User: The target is an RNase H type-1 domain-containing protein from Triticinae, possibly just one domain of it.

Target sequence: MAGWVKLNTDGSFAVNGTAGAGMVLRDDKGNVIYSACRELFSCREILEAELCACMEGLSFAIQRSDLPIIIEMDSIIAVKLIQAMDIDRSIYSSLVKEIRHLMSLRDSCITHINRTQNKVCDSLAKFARQEGRTMTWVGSGPSVSLELAEADCMDIEI

Starting minibinder, 90 residues: NRREDREAFDKAVRELKRVAEENGLSASVDEDEEKRITTIDVRDASGKVRVGIKILEAPGGPPIPVPATAAIDQLKLDIVFEARALAAAA

This is the structural model for those sequences.
Amino acid sequence: MAGWVKLNTDGSFAVNGTAGAGMVLRDDKGNVIYSACRELFSCREILEAELCACMEGLSFAIQRSDLPIIIEMDSIIAVKLIQAMDIDRSIYSSLVKEIRHLMSLRDSCITHINRTQNKVCDSLAKFARQEGRTMTWVGSGPSVSLELAEADCMDIEI
Amino acid sequence: NRREDREAFDKAVRELKRVAEENGLSASVDEDEEKRITTIDVRDASGKVRVGIKILEAPGGPPIPVPATAAIDQLKLDIVFEARALAAAA
């Protein structure tokens, strides 16, 4: 959509209690402005990781752009919680409230996408969770970001 | 504007290094002119990179993209959060 930035987010959670977030911010021409992954602490399950990823990605996007934001997530439950017009009364009400607050700082809309359309964010989220790292890539495409991250880990293992 | 962007980047990096040291972490900056990649790694006492940023400059574009200083400012917050998480785990 012309004049809008697009934010993709995804969360990753494992049974050992580890979690990570992946995010990609694109301009209206489809160019990647940022890719990022973030280690998440104290997440209790996948829905919380998804909401944390959304909140982190929104905060990141708002600090770097005054443009309206399209938020895309592959968690239908997270999208429905955020889109609801009522005060959220779930155990994640604080996260939902903060996400809605961040969305109020710009013209924003949130939409569900298929998991196959969000594979890079899924990979970034898994990388952050598995490696215990928080990384940002500025000006690269998400595939390049993953290649650089993987190359850094292989060098470190030497 | 390019001079102002470079000065803003240098100031942000100096402040980042100060914040890292205050939190028991070590920041290093590597600018690879040939590949046009700037890497900032923040390591814990064991040498493991905990947080970082890579900046890829477009060929023919500005040497230090304006979004890079915003990402560095965020990295300062990541350092504080990571240091607190490491202290809690100890």
């Amino acid at each position: 959509m012309a004049g809008w930035v697009k934010l993709n987010t995804d969360g990753s959670f494992a049974v050992n209690g580890t979690a990570g977030a992946g995010m990609v911010l694109r301009d209206d021409k489809g160019n990647v402005i940022y890719s990022a992954c973030r280690e998440l602490f104290s997440c209790r399950e996948i829905l919380e990781a998804e909401l944390c990823a959304c909140m982190e990605g929104l905060s990141f996007a708002i600090q770097r752009s005054d443009l309206p934001i399209i938020i895309e997530m592959d968690s239908i439950i997270a999208v429905k919680l955020i889109q609801a017009m009522d005060i959220d009364r779930s155990i994640y009400s604080s996260l939902v409230k903060e996400i809605r607050h961040l969305m109020s700082l710009r013209d924003s809309c949130i939409t569900h996408i298929n998991r196959t359309q969000n594979k890079v964010c899924d990979s970034l989220a898994k990388f952050a969770r598995q490696e215990g790292r928080t990384m940002t890539w500025v000006g690269s495409g998400p595939s390049v970001s993953l290649e650089l991250a993987e190359a850094d880990c292989m060098d470190i293992e030497i | 504007n390019r001079r102002e962007d470079r000065e803003a980047f240098d100031k942000a990096v100096r402040e980042l290094k100060r914040v890292a040291e205050e939190n028991g972490l070590s920041a290093s900056v590597d600018e690879d002119e040939e590949k046009r990649i700037t890497t900032i790694d923040v390591r814990d006492a064991s040498g493991k990179v905990r947080v970082g940023i890579k900046i890829l400059e477009a060929p023919g574009g500005p040497p230090i993209p304006v979004p890079a200083t915003a990402a560095i400012d965020q990295l300062k917050l990541d350092i504080v959060f990571e240091a607190r998480a490491l202290a809690a785990a100890a």

How does the binder sit?

Reply: Its third strand pairs with a target strand, with binder R50, G52, K54 and L56 making backbone hydrogen bonds along target T134, T136 and V138. Its second helix lies against target R38, F41 and R64. All structures and outcomes here are computed predictions, not measurements.

User: What does the first candidate, F81V, do?

Reply: F81, in the binder's second helix, rests against target F41. The swap ranks about the same, so the start remains the working design. Valine hardly reaches F41, suggesting that this ring contact contributes little.

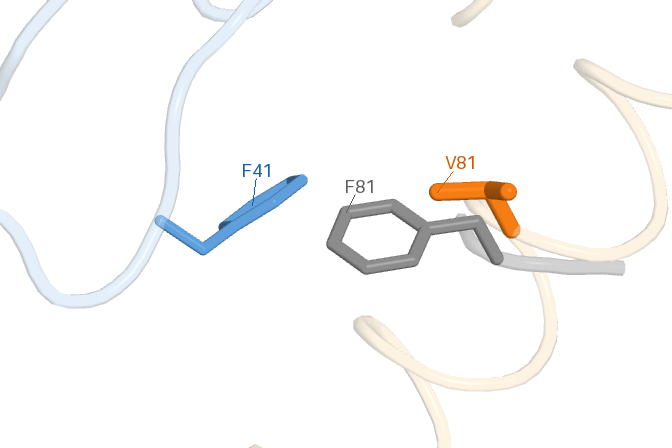
F81V beside target F41, with the old side chain gray, the new one orange and the target blue. Throughout, dashed lines are the polar contacts of just the one model drawn; the discussion ignores those that don't recur across predictions.

User: And K54M?

Reply: Binder K54 pairs with the backbone of target T136 and V138 and leans on W137. Predicted binding is essentially unchanged, and lysine stays. Methionine keeps those contacts and adds target L148, to no evident benefit.

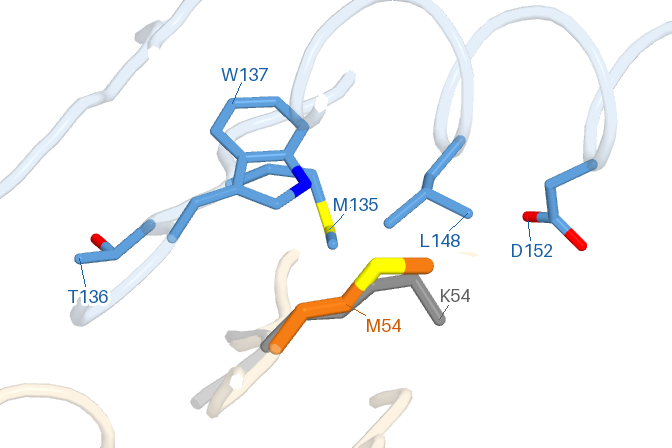
K54M among target T136, W137, L148 and D152.

User: What about V49L?

Reply: V49, in the loop before the binder's pairing strand, touches target R133. This candidate ranks about level and is not kept. Leucine also reaches target M135, but the extra contact seems to count for little.

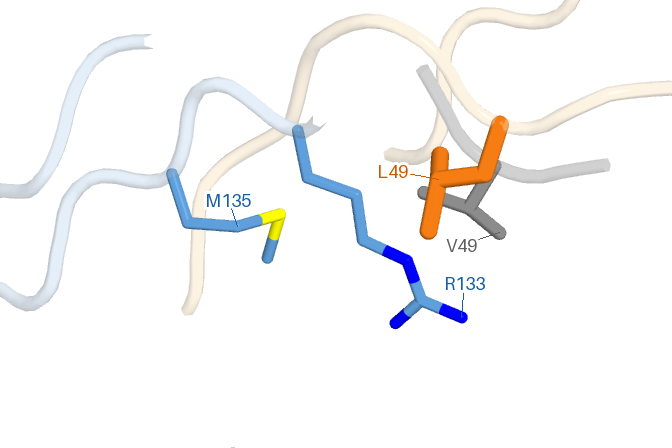
V49L with target R133 and M135.

User: How does D78K fare?

Reply: D78, on the binder's second helix, forms a salt bridge with target R38. The swap is predicted to impair binding severely, and no reliable placement of the binder emerges. Lysine probably turns an attraction into a repulsion between positive charges. D78 stays.

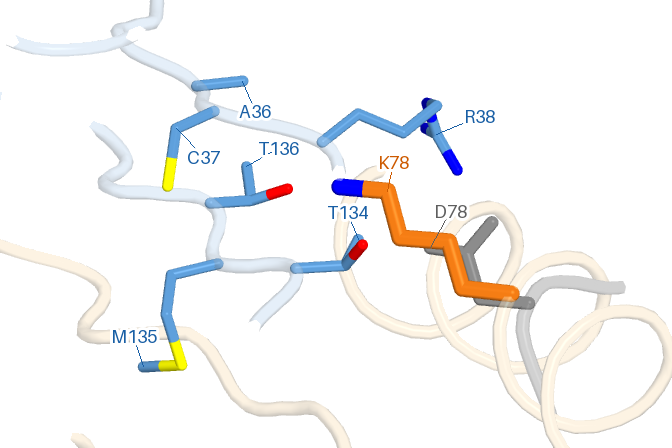
D78K laid onto the earlier design's pose, near target R38 and T136.

User: What happens with L56F?

Reply: L56, on the pairing strand, bonds to the backbone of target V138 and touches S140. The candidate ranks better and becomes the working design. Phenylalanine keeps those contacts and adds target W137 and G141, so its broad ring may cover this surface more fully.

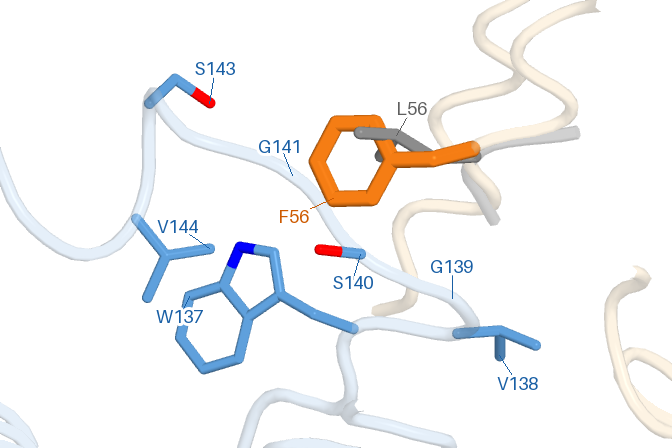
L56F beside target W137, V138, S140 and G141.

User: And E82L?

Reply: E82, in the binder's second helix, sits close to target E39, another negative charge. The swap is predicted to improve binding and is carried forward. Leucine only grazes target F41, while binder R50 gains a hydrogen bond to the backbone of target G132. Relief of repulsion is a likelier explanation than new packing.

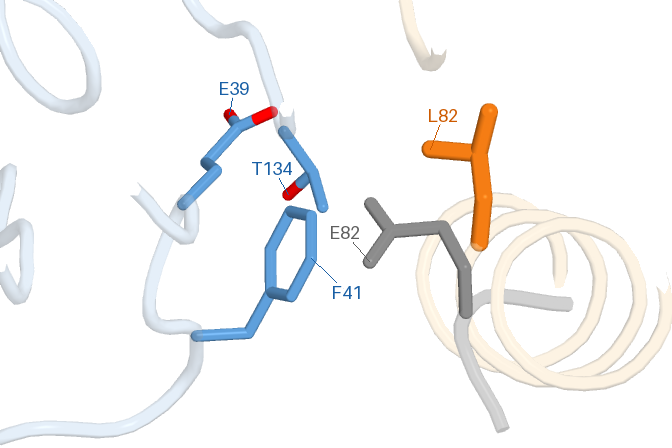
E82L with target E39, F41 and T134.

User: What about V49I together with V51L?

Reply: Binder V49 touches target R133, and V51, on the pairing strand, touches target T134. This candidate is expected to be a stronger binder, so both swaps join the working design. The partners stay the same. Slightly larger hydrophobic side chains may fit them more snugly, though neither swap can be credited alone.

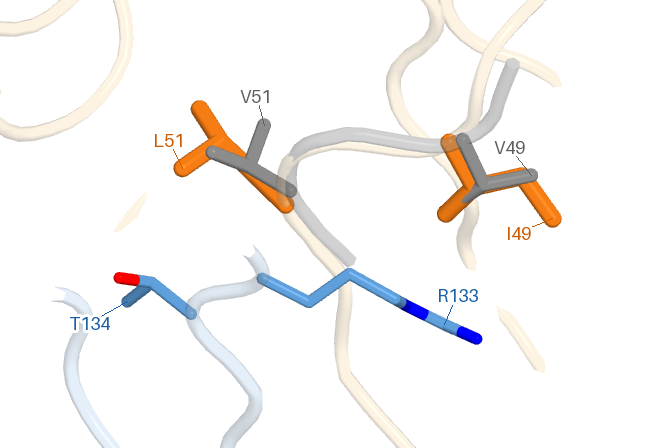
V49I and V51L against target R133 and T134.

User: How does R50K with F56V compare?

Reply: In the working design, R50 forms a salt bridge with target E39 and hydrogen bonds to the backbone of G132 and T134. F56 bonds to target V138 and covers W137 and G139 through P142. The pair ranks worse and is dropped.

Lysine keeps arginine's contacts, whereas valine retains only V138 and S140. The binder shifts, bringing its K54 to target L148 and D152. Lost packing at 56 is a plausible cause, but R50K may contribute.

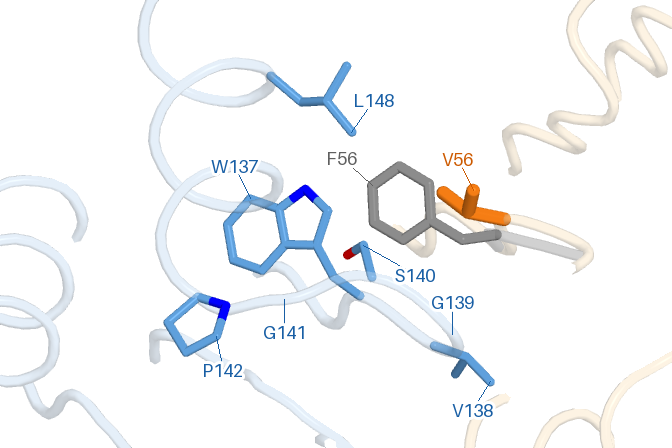
F56V beside target W137 through P142 and L148.

User: And F56I alone?

Reply: It replaces the same ring lying across target W137 through P142. The ranking hardly moves, and F56 stays. Isoleucine holds the V138 bond and still touches W137, which the leucine and valine variants miss. Reaching W137 may matter more in this design than being aromatic.

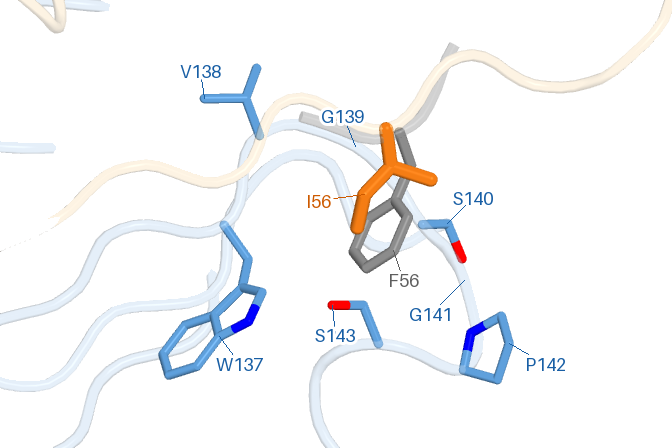
F56I alongside target W137 through S143.

User: What does F56V do alongside L82I?

Reply: Binder F56 covers the patch around target W137, while L82 only brushes target F41. The candidate is expected to be a weaker binder and is set aside. Isoleucine settles against F41, but valine loses W137, and the binder again shifts so that K54 meets target L148 and D152. The repeat points toward F56V without isolating it.

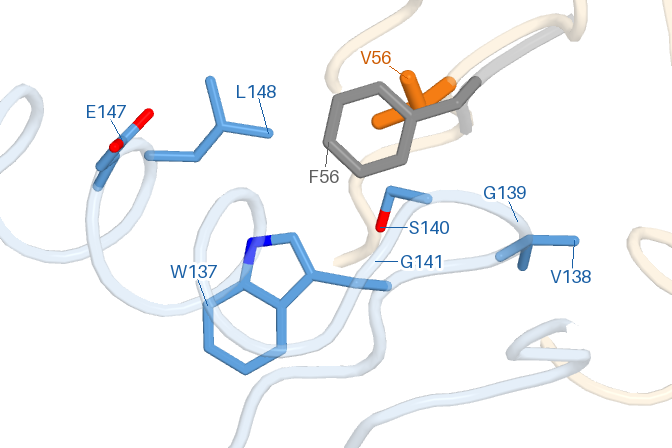
F56V near target W137, V138, S140 and L148.

User: What about R50H?

Reply: Binder R50 reaches target E39 and G132 while its backbone pairs with T134. Histidine ranks worse, so arginine stays. Only the backbone pairing survives, probably because histidine is shorter and mostly uncharged, unlike arginine and lysine, which both reach E39.

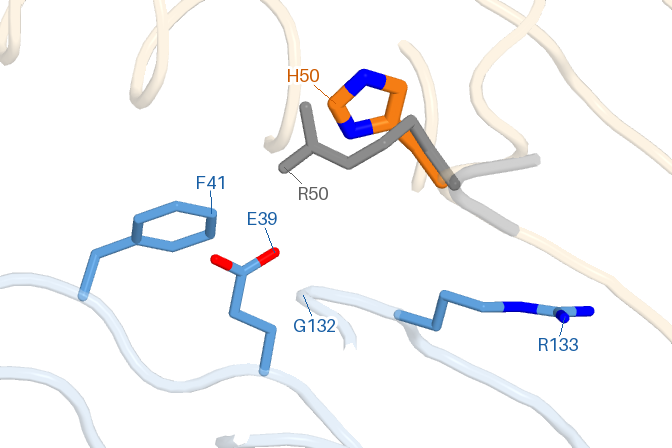
R50H with target E39, F41, G132 and R133.

User: And G52R?

Reply: G52 lies midway along the binder's pairing strand, hydrogen bonded to the backbone of target T134 and T136. The candidate ranks far worse and is discarded. With no dependable pose, there are no new contacts to read, but a bulky side chain likely has no room where glycine fits.

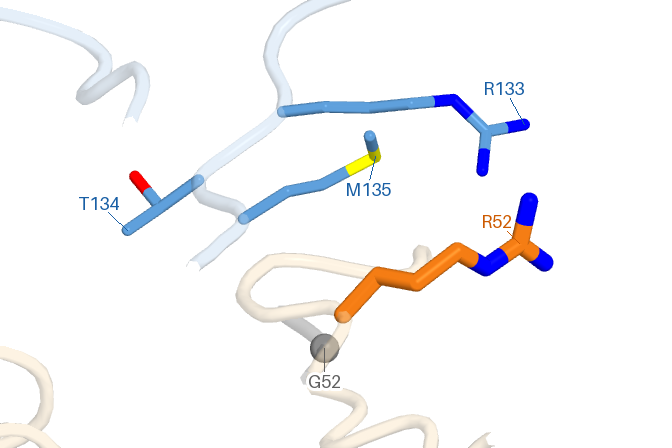
G52R near target R133, T134 and M135.

User: How about K48G with F56V?

Reply: K48, in a binder loop, starts out hydrogen bonded to the backbone of target E131, and F56 lies over the W137 patch. Together the swaps are predicted to impair binding, and neither is kept. Glycine makes no lasting contact, valine keeps just V138 and S140, and the binder moves. Every candidate carrying F56V so far ranks worse, which implicates valine, although it always comes with another swap.

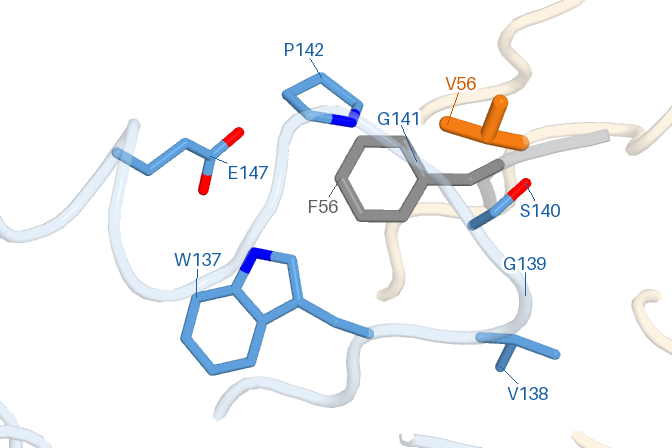
F56V with target W137 through P142 and E147.

User: What does P63N do?

Reply: P63 sits in a binder loop, in glancing contact with target D27. The swap ranks better and enters the working design. Asparagine has no consistent target partner. Elsewhere, binder K54 gains a salt bridge with target D152, and F56 gains a backbone bond with target S140 while losing W137, G141 and P142.

Removing proline may let the binder settle differently, but the local contacts do not explain the gain. The ring's contact with W137 appears dispensable in this arrangement.

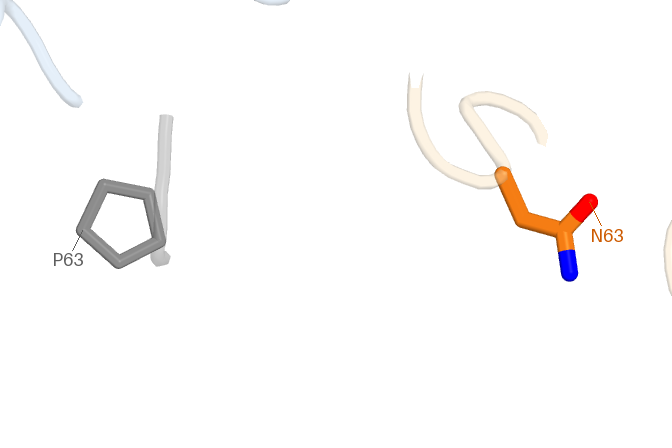
P63N, with the old binder laid onto the new pose and no target residue close enough to draw.

User: And L51Q?

Reply: Binder L51 rests on target T134. Glutamine is expected to make a weaker binder, so leucine stays. The new side chain only skims T134 and M135, and the pose changes. Binder F56 returns to target W137 but loses its S140 backbone bond, and K54 loses target D152. A polar amide seems a poor substitute for hydrophobic packing here.

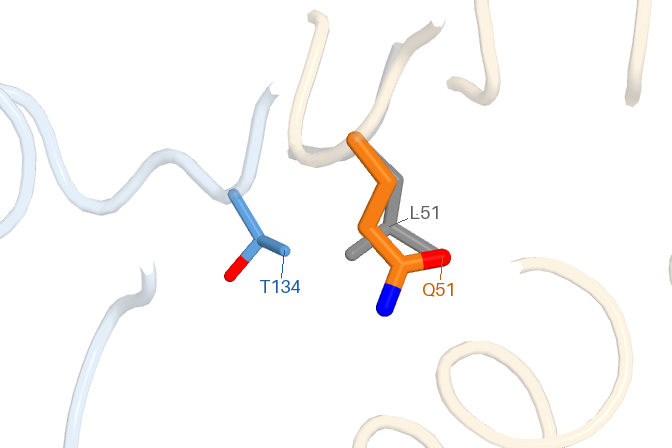
L51Q beside target T134.

User: What about R50K with K54E?

Reply: Binder R50 forms a salt bridge with target E39, and K54 forms one with target D152 while touching W137. Both also pair with the target strand. This candidate ranks far worse and is not adopted.

K50 preserves arginine's contacts, but E54 loses D152, and the binder shifts, giving up its hydrogen bonds to target S140. Since uncharged methionine is tolerated at 54 in the starting design, repulsion from D152 may matter more than the missing bridge. A share for R50K cannot be excluded.

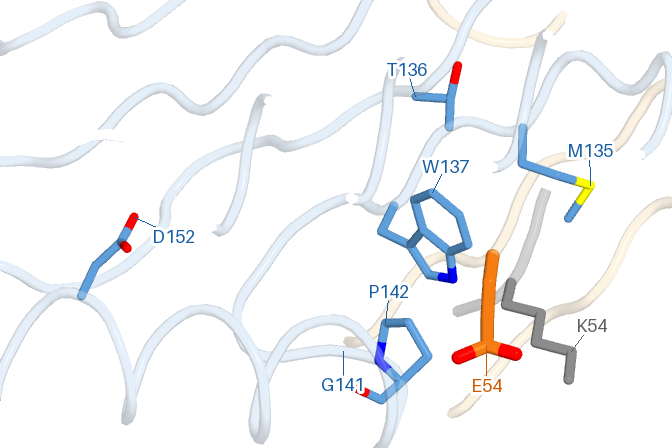
K54E among target T136, W137 and D152.

User: Which design comes out best overall?

Reply: The one carrying V49I, V51L, L56F, P63N and E82L. It ranks far better than the start, and its interface is predicted with confidence.

Its sequence: NRREDREAFDKAVRELKRVAEENGLSASVDEDEEKRITTIDVRDASGKIRLGIKIFEAPGGPNIPVPATAAIDQLKLDIVFLARALAAAA

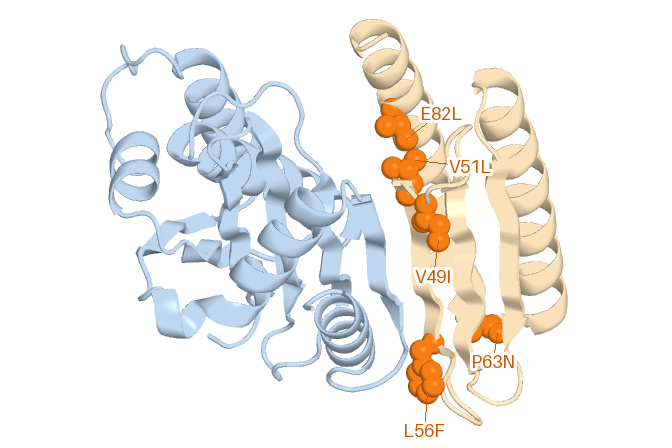
The whole final complex, with the target pale blue, the binder pale orange and the side chains that differ from the start as orange spheres.

User: So what does this target want from a binder?

Reply: The predictions favor a strand paired along target T134 to S140, with glycine at binder position 52. Around it they favor hydrophobic side chains: I49 and L51 together against target R133 and T134, and phenylalanine at 56, where isoleucine does about as well in the design tested. Asparagine is preferred over proline at loop position 63.

They also favor complementary charges, with binder R50 facing target E39, K54 facing D152 and D78 facing R38. Binder F81 and A85 rest on target F41, though 81 tolerates valine.

The things to avoid are like charges at 78, 82 and probably 54, bulk at 52, histidine at 50, glutamine at 51 and probably valine at 56.